# Editing a nanobody against a putative bacterial zinc protease

Our target is a bacterial putative ATP-dependent zinc protease domain-containing protein: MHLLKSLPLALLLSATALPAAIAETSGPVYGWIEKGLIQPENIPVKIKLDTGALTSSLDAKDLQRFERDGDEWVRFNVELTDGDTGKLVDSPFERRVVRNVKVRGAGGAERRPVVMMQICIGKRIYDEEFSLKNRSKMNYPVLIGRRTLGRLGLVDVSRTFTVDPKCARSNAAR

And here is the nanobody we start from: DVQLQASGGGSVQAGGSLRLSCVASQNVSSFWAVGWYRQVPGSQRERVALILDDKLKYAGSVEGRFTISRDNAKNSIYLQMNNLKPEDSAVYYCRAWLRGAYWGQGTQVTVSS

The predicted pose of the binder on its target:
Amino acid sequence: MHLLKSLPLALLLSATALPAAIAETSGPVYGWIEKGLIQPENIPVKIKLDTGALTSSLDAKDLQRFERDGDEWVRFNVELTDGDTGKLVDSPFERRVVRNVKVRGAGGAERRPVVMMQICIGKRIYDEEFSLKNRSKMNYPVLIGRRTLGRLGLVDVSRTFTVDPKCARSNAAR
Amino acid sequence: DVQLQASGGGSVQAGGSLRLSCVASQNVSSFWAVGWYRQVPGSQRERVALILDDKLKYAGSVEGRFTISRDNAKNSIYLQMNNLKPEDSAVYYCRAWLRGAYWGQGTQVTVSS
Repeated sequence: MHLLKSLPLALLLSATALPAAIAETSGPVYGWIEKGLIQPENIPVKIKLDTGALTSSLDAKDLQRFERDGDEWVRFNVELTDGDTGKLVDSPFERRVVRNVKVRGAGGAERRPVVMMQICIGKRIYDEEFSLKNRSKMNYPVLIGRRTLGRLGLVDVSRTFTVDPKCARSNAAR
Repeated sequence: DVQLQASGGGSVQAGGSLRLSCVASQNVSSFWAVGWYRQVPGSQRERVALILDDKLKYAGSVEGRFTISRDNAKNSIYLQMNNLKPEDSAVYYCRAWLRGAYWGQGTQVTVSS
């Protein structure tokens, strides 16, 4: 008469390994040129994702500095020509100067105002510092620098126009 | 709080004229920018005309046909529209900038061929 000792129940194994999910390995991937919408007007712009720049920049026309309530302010126009229709899309802005940056050029030092601007890229609105400069006609009125790229995602230098900007629209500001 | 009241829309045959008016609740000379925008259903509002400080700016499609002006005595912003075309049909909005940006209510313009 044999006592059958049960096998130890063991167990488990849970596998300890949860398989890593097949996780996406990184955040979104953008081309080195994308479309954006300058807020709140939803002004369509071509943006260059510029890994060579630290701070973003915006082409600002008709720049005028003034003082309000002890703070420095600027007024400027964002002017764009729609490449398909030839229509000039523009809007005036006024913004508080959050700091000035000194830029050296052939004619000596220049002070550029830095302001906060909101831009829709992909599905998100980015509230970022932009240095303002009046550039001659440029293909890229907006350069997105590394401070913003670090929150945006990866840049694929072989691609362009990979996403359309689709941020929630707020009509309350209008 | 700035209030803007646009009026003067209506129906007109191609080649006709309309004058839009926008009355402000405060002195229009205090606005550092004023403009007229238009929108067709399904599209964004586009700038038609703008006074930015002392500069006049027009959309290319209306240049030479439309004239923006302001009248400080009447607290009004105007858009004179001449030689109207069917593609000018839209809802027109006046806009002004003081400490913020303000919209008027829309006025419909319809140009029949």

The site lies mostly on strands. The target's Pro92 and Phe93 offer nonpolar surface among charged residues such as Glu41, Asp62, Arg75, Glu79, Asp90 and Glu94. Our binder gathers Trp32, Leu50, Leu52 and Trp97 around that proline, and meets the acidic residues with lysines and arginines.

Every structure and binding outcome here comes from prediction, with nothing measured. Residues are numbered sequentially along each chain, without an antibody scheme. We build each mutant from the best design so far, which we'll call the baseline.

## 1. Ala33 to Trp, Lys57 to Asn, Trp97 to Glu

In this mutant, predicted recognition of the target is far poorer. Beforehand, the binder's Lys57 pairs with target Asp62 and Glu79, while its Trp97 rests on target Pro92 and its Ala33 grazes it. Afterwards, we have no reliable pose. Lost charge pairing, lost nonpolar cover and crowding could all contribute.

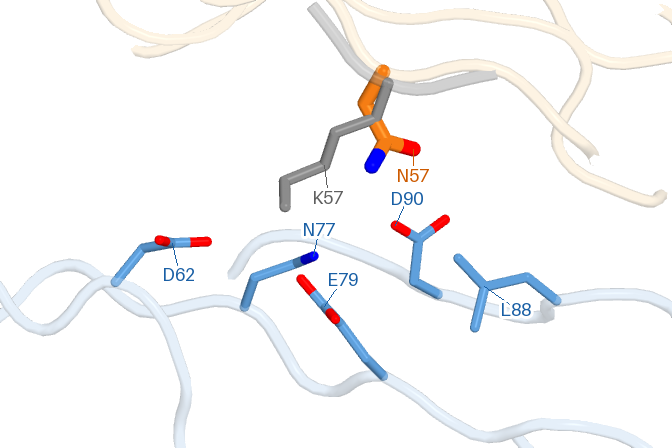
Lys57 to Asn, overlaid on the earlier pose near target Asp62 and Glu79, with the old side chain gray, the new one orange and target residues blue. The close-ups each come from a single predicted structure, whose polar contacts are dashed; some don't hold up in repeat predictions, and the text doesn't count them.

## 2. Asp53 to Thr

This edit leaves us with about as good a predicted binder, so the baseline stays. Asp53, in CDR2, hydrogen-bonds to target Gln64, which threonine only brushes. That bond seems dispensable here.

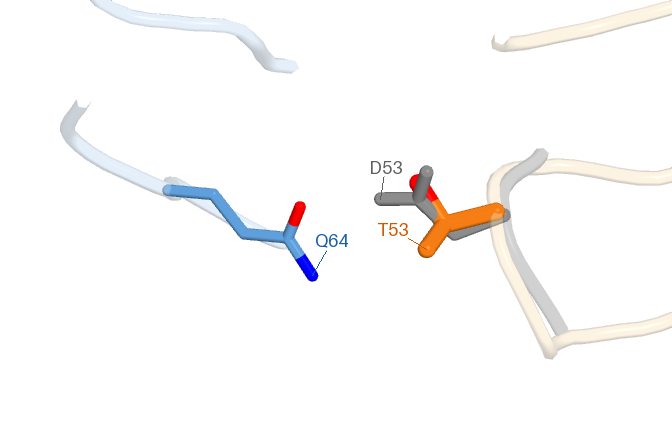
Asp53 to Thr beside target Gln64.

## 3. Leu50 to Val, Lys55 to Gly, Arg99 to Gly

Carrying these edits, the modelled complex appears far less stable than the baseline. The original side chains reach target Pro92, Asp62 and Asp69 respectively, the latter two through salt bridges. Shortening them all plausibly strips away too much support, though the mutant cannot be placed with any certainty.

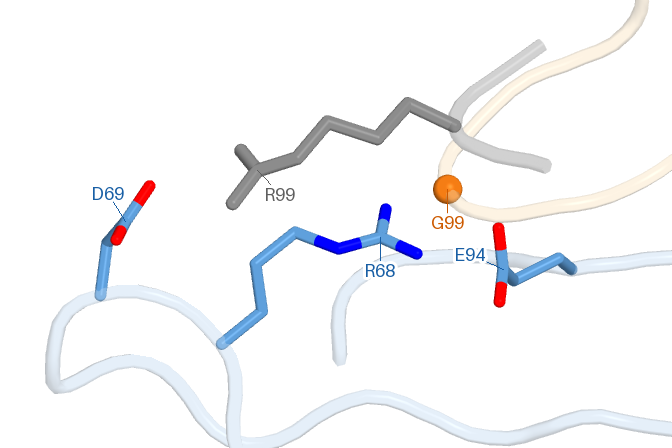
Arg99 to Gly near target Arg68, Asp69 and Glu94.

## 4. Arg99 to Asn

In terms of predicted binding, this edit makes the nanobody inferior to the baseline. Arg99, in CDR3, lies against target Arg68 despite their like charges, and forms a salt bridge with target Asp69. Asparagine keeps no lasting contact. We might expect relief from repulsion to help, but the arginine apparently gives more than it costs.

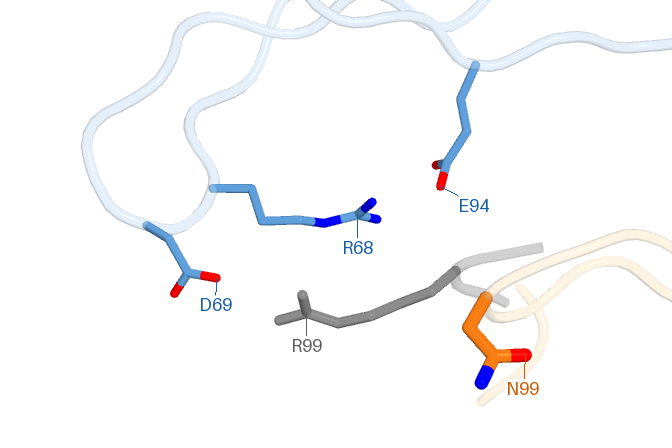
Arg99 to Asn near target Arg68, Asp69 and Glu94.

## 5. Asp53 to Ile

Benchmarked against the baseline, this mutant ranks about equally for predicted binding, and is not kept. Isoleucine gives up the hydrogen bond to target Gln64 and leans against that residue instead. So far, this position seems tolerant of quite different chemistries.

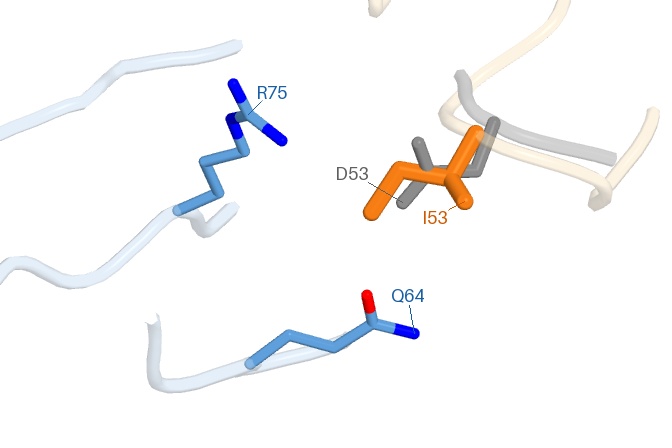
Asp53 to Ile beside target Gln64 and Arg75.

## 6. Leu50 to Gln, Leu52 to Lys, Leu98 to Glu

With these edits we get a far weaker predicted hit, lacking a dependable pose. In the baseline, both CDR2 leucines sit against target Pro92, while the binder's Leu98 only skims target Arg68 and Glu94. Polar replacements probably suit the proline's nonpolar ring poorly, although we can't separate the three effects.

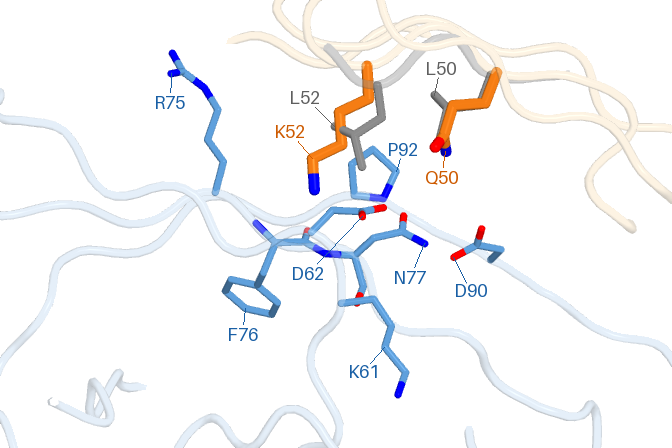
Leu52 to Lys and Leu50 to Gln near target Asp62, Asp90 and Pro92.

## 7. Trp32 to Asp

In this mutant, computed recognition is far poorer. Trp32, in CDR1, spreads across target Arg75, Pro92, Phe93 and Glu94, and hydrogen-bonds to that glutamate. With aspartate, no convincing pose emerges. Here we can blame a single edit, presumably because it removes a broad ring and brings negative charge toward Glu94.

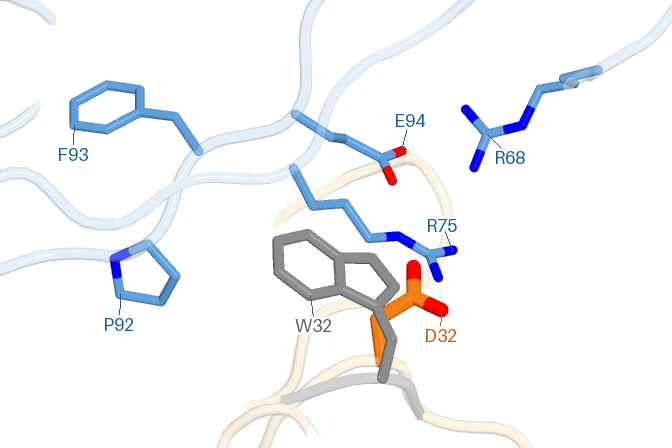
Trp32 to Asp, overlaid on the earlier pose near target Arg75, Pro92, Phe93 and Glu94.

## 8. Leu52 to Gly, Asp53 to Glu, Arg95 to Tyr

These edits leave a much weaker predicted binder, whose placement is uncertain. Glycine removes the side chain that meets target Asp62 and Pro92, and tyrosine cannot reproduce Arg95's salt bridge to target Glu41. Given the tolerance we've seen at binder position 53, those two edits are the likelier causes.

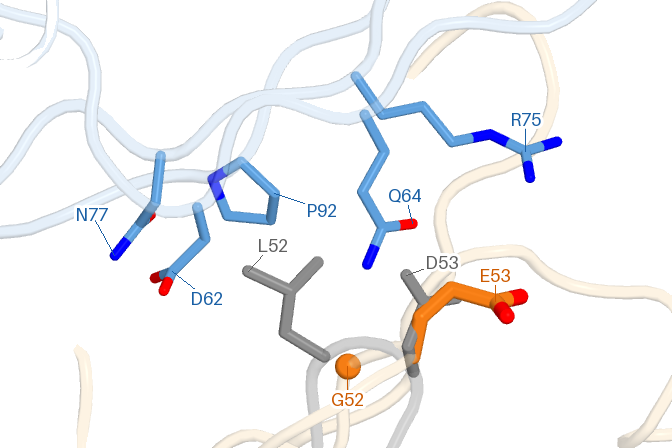
Asp53 to Glu and Leu52 to Gly, overlaid on the earlier pose near target Asp62, Gln64 and Pro92.

## 9. Arg95 to Glu, Arg99 to Gly

Carrying this pair, the modelled complex appears less stable. The CDR3 salt bridges to target Glu41 and Asp69 disappear, though Gly99 makes a backbone hydrogen bond to target Glu94. The nanobody shifts, and its Lys57 replaces its Arg47 as the charge partner of target Asp90. The new contacts apparently fail to repay the losses.

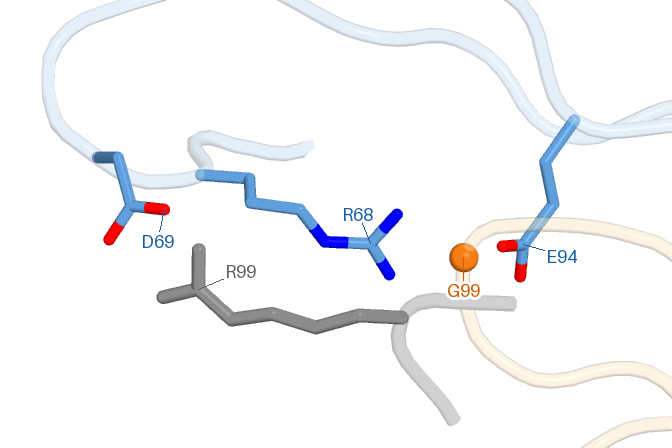
Arg99 to Gly with target Arg68, Asp69 and Glu94.

## 10. Leu52 to Phe, Trp97 to Phe

Set against the baseline, this mutant ranks higher for predicted binding, and we carry both edits forward. Phe52 keeps leucine's contacts with target Asp62 and Pro92, and extends to Gln64, Arg75, Phe76 and Asn77. The binder's Phe97 meets Pro92 as tryptophan does. The wider reach of a flat ring across the strands is a tempting explanation, but neither edit is tested alone.

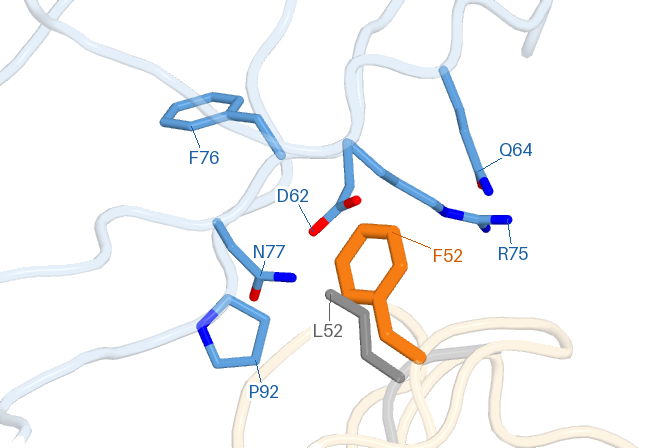
Leu52 to Phe among target Asp62, Gln64, Arg75, Phe76, Asn77 and Pro92.

## 11. Gly100 to Arg

This edit gives a weaker predicted hit than our new baseline. Neither residue holds a contact with the target, yet neighbouring Arg99 loses its salt bridge to target Asp69. Perhaps glycine permits a CDR3 shape that arginine disturbs.

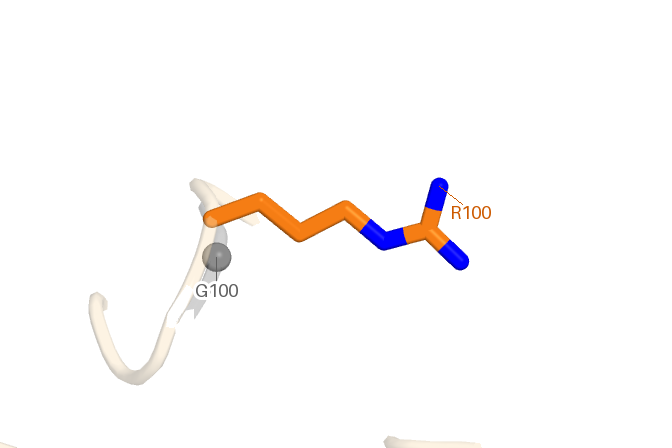
Gly100 to Arg, with no target residue near enough to draw.

## 12. Phe52 to Leu, Lys57 to Pro

In this mutant, predicted recognition is far poorer, with no trustworthy pose. We give up the ring's broad contact and the lysine's salt bridges to target Asp62 and Glu79. Since the starting binder docks with Leu52, we might suspect the proline, which also constrains the backbone.

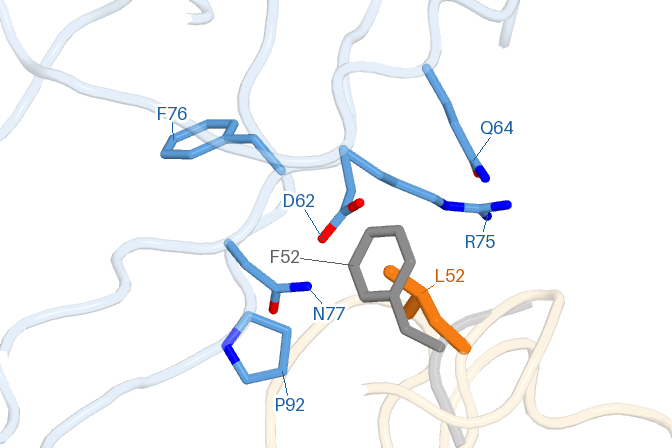
Phe52 to Leu, overlaid on the earlier pose near target Asp62, Phe76, Asn77 and Pro92.

## 13. Asp53 to Thr

This edit leaves a stronger predicted binder, which becomes the baseline. Both residues lie against target Gln64 and hydrogen-bond to it, so the contacts don't explain the gain. Notice that the same edit is neutral in mutant 2, before the binder acquires Phe52 and Phe97. An edit's value can depend on its surroundings.

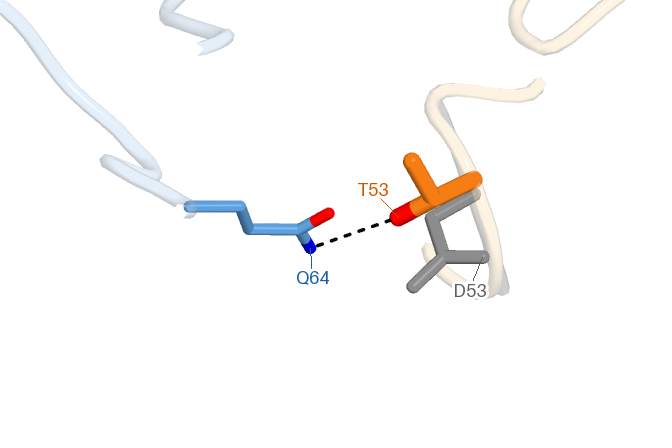
Asp53 to Thr next to target Gln64.

## 14. Trp32 to Phe, Phe52 to Leu, Leu98 to Gly

With these three edits, the modelled complex appears less stable. Phe32 covers the same target residues as tryptophan, minus the hydrogen bond to Glu94, and Gly98 loses only glancing contacts. Leu52 merely brushes the patch that phenylalanine covers, and the binder's Thr53 stops nestling against target Gln64. A looser CDR2 may be the main cost.

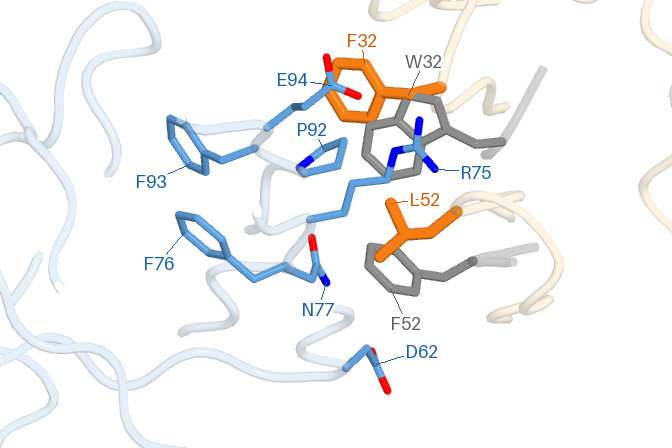
Trp32 to Phe and Phe52 to Leu near target Arg75, Phe76, Pro92 and Glu94.

## 15. Leu50 to Ser, Arg95 to Tyr

For binding, these edits are expected to make the nanobody far inferior. Ser50 trades contact with target Pro92 for a hydrogen bond to Asp90. Tyr95 loses the salt bridge to target Glu41 and the hydrogen bond to Ser91. The pose moves, drawing the binder's Trp32 off target Phe93 and Glu94, which suggests that one or both original residues help hold the orientation.

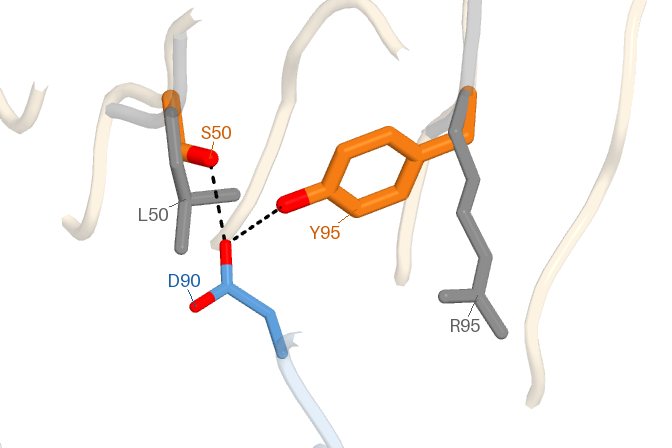
Arg95 to Tyr and Leu50 to Ser near target Asp90, with the old binder overlaid on the new pose.

## 16. Leu98 to Arg

Compared with the baseline, this mutant ranks about equally for predicted binding, and is not kept. Either side chain only skims target Arg68 and Glu94, as we'd expect of a peripheral position. The binder's Arg47 also loses its close fit with target Leu88, at no evident cost.

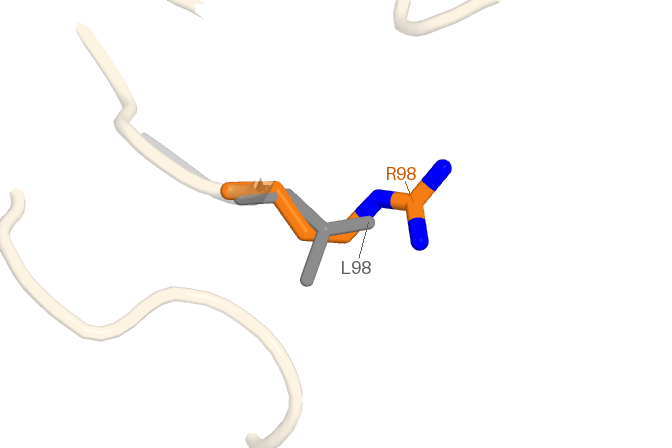
Leu98 to Arg, with no target residue close enough to show.

## 17. Trp32 to Phe, Lys57 to His, Phe97 to Ser

This combination gives a stronger predicted hit, and we keep all three edits. Phe32 preserves the aromatic coverage without the hydrogen bond. His57 hydrogen-bonds to target Asp62 in place of lysine's salt bridges. Ser97 only grazes target Pro92, and the binder's Leu50 comes away from it, but its Ala33 settles onto that proline and its framework Tyr37 hydrogen-bonds to target Asp90. Smaller side chains may allow a different fit, though no single edit can take the credit.

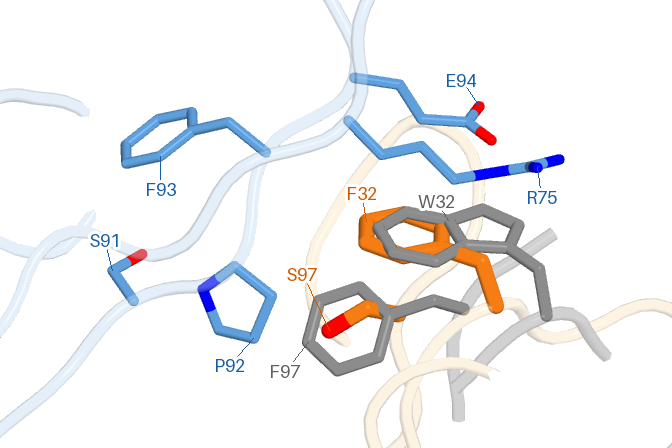
Trp32 to Phe and Phe97 to Ser near target Arg75, Ser91, Pro92, Phe93 and Glu94.

## What the target wants

That last mutant is our best design overall: DVQLQASGGGSVQAGGSLRLSCVASQNVSSFFAVGWYRQVPGSQRERVALIFTDKLHYAGSVEGRFTISRDNAKNSIYLQMNNLKPEDSAVYYCRASLRGAYWGQGTQVTVSS

It differs from the start by Phe32, Phe52, Thr53, His57 and Ser97. Its interface is confidently modelled, and its predicted binding is far better than the starting design's.

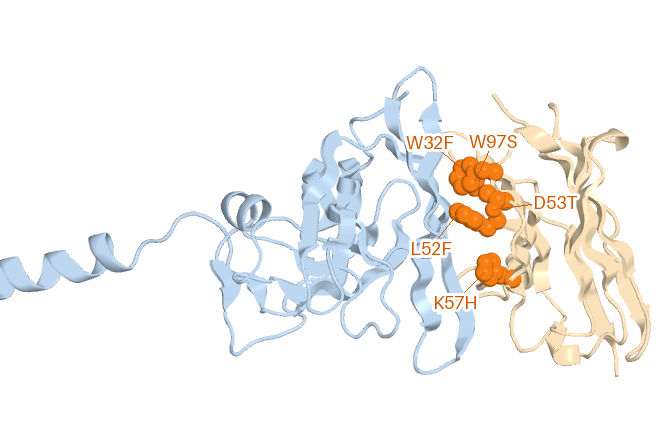
The whole final complex, with the target pale blue, the binder pale orange and side chains that differ from the start as orange spheres.

So what do the predictions favor? First, aromatic rings at binder positions 32 and 52, covering the strands around target Pro92 and Arg75. Next, polar partners for the surrounding residues: the binder's Arg95 for target Glu41 and Asp90, its Lys55 and His57 for Asp62, and, in this setting, its Thr53 for Gln64. Framework Tyr37 and Arg47 also engage target Asp90, though neither is ever edited. Binder position 98 has some latitude, and position 97 can be small, at least alongside Phe32 and His57.

The predictions disfavor aspartate at binder position 32, arginine at 100 and replacing Arg99, although its salt bridge is absent from the final model. They also warn against shrinking Phe52, replacing Leu50 or Arg95, and putting proline at 57, but those warnings rest on combined edits, so we should hold them more loosely.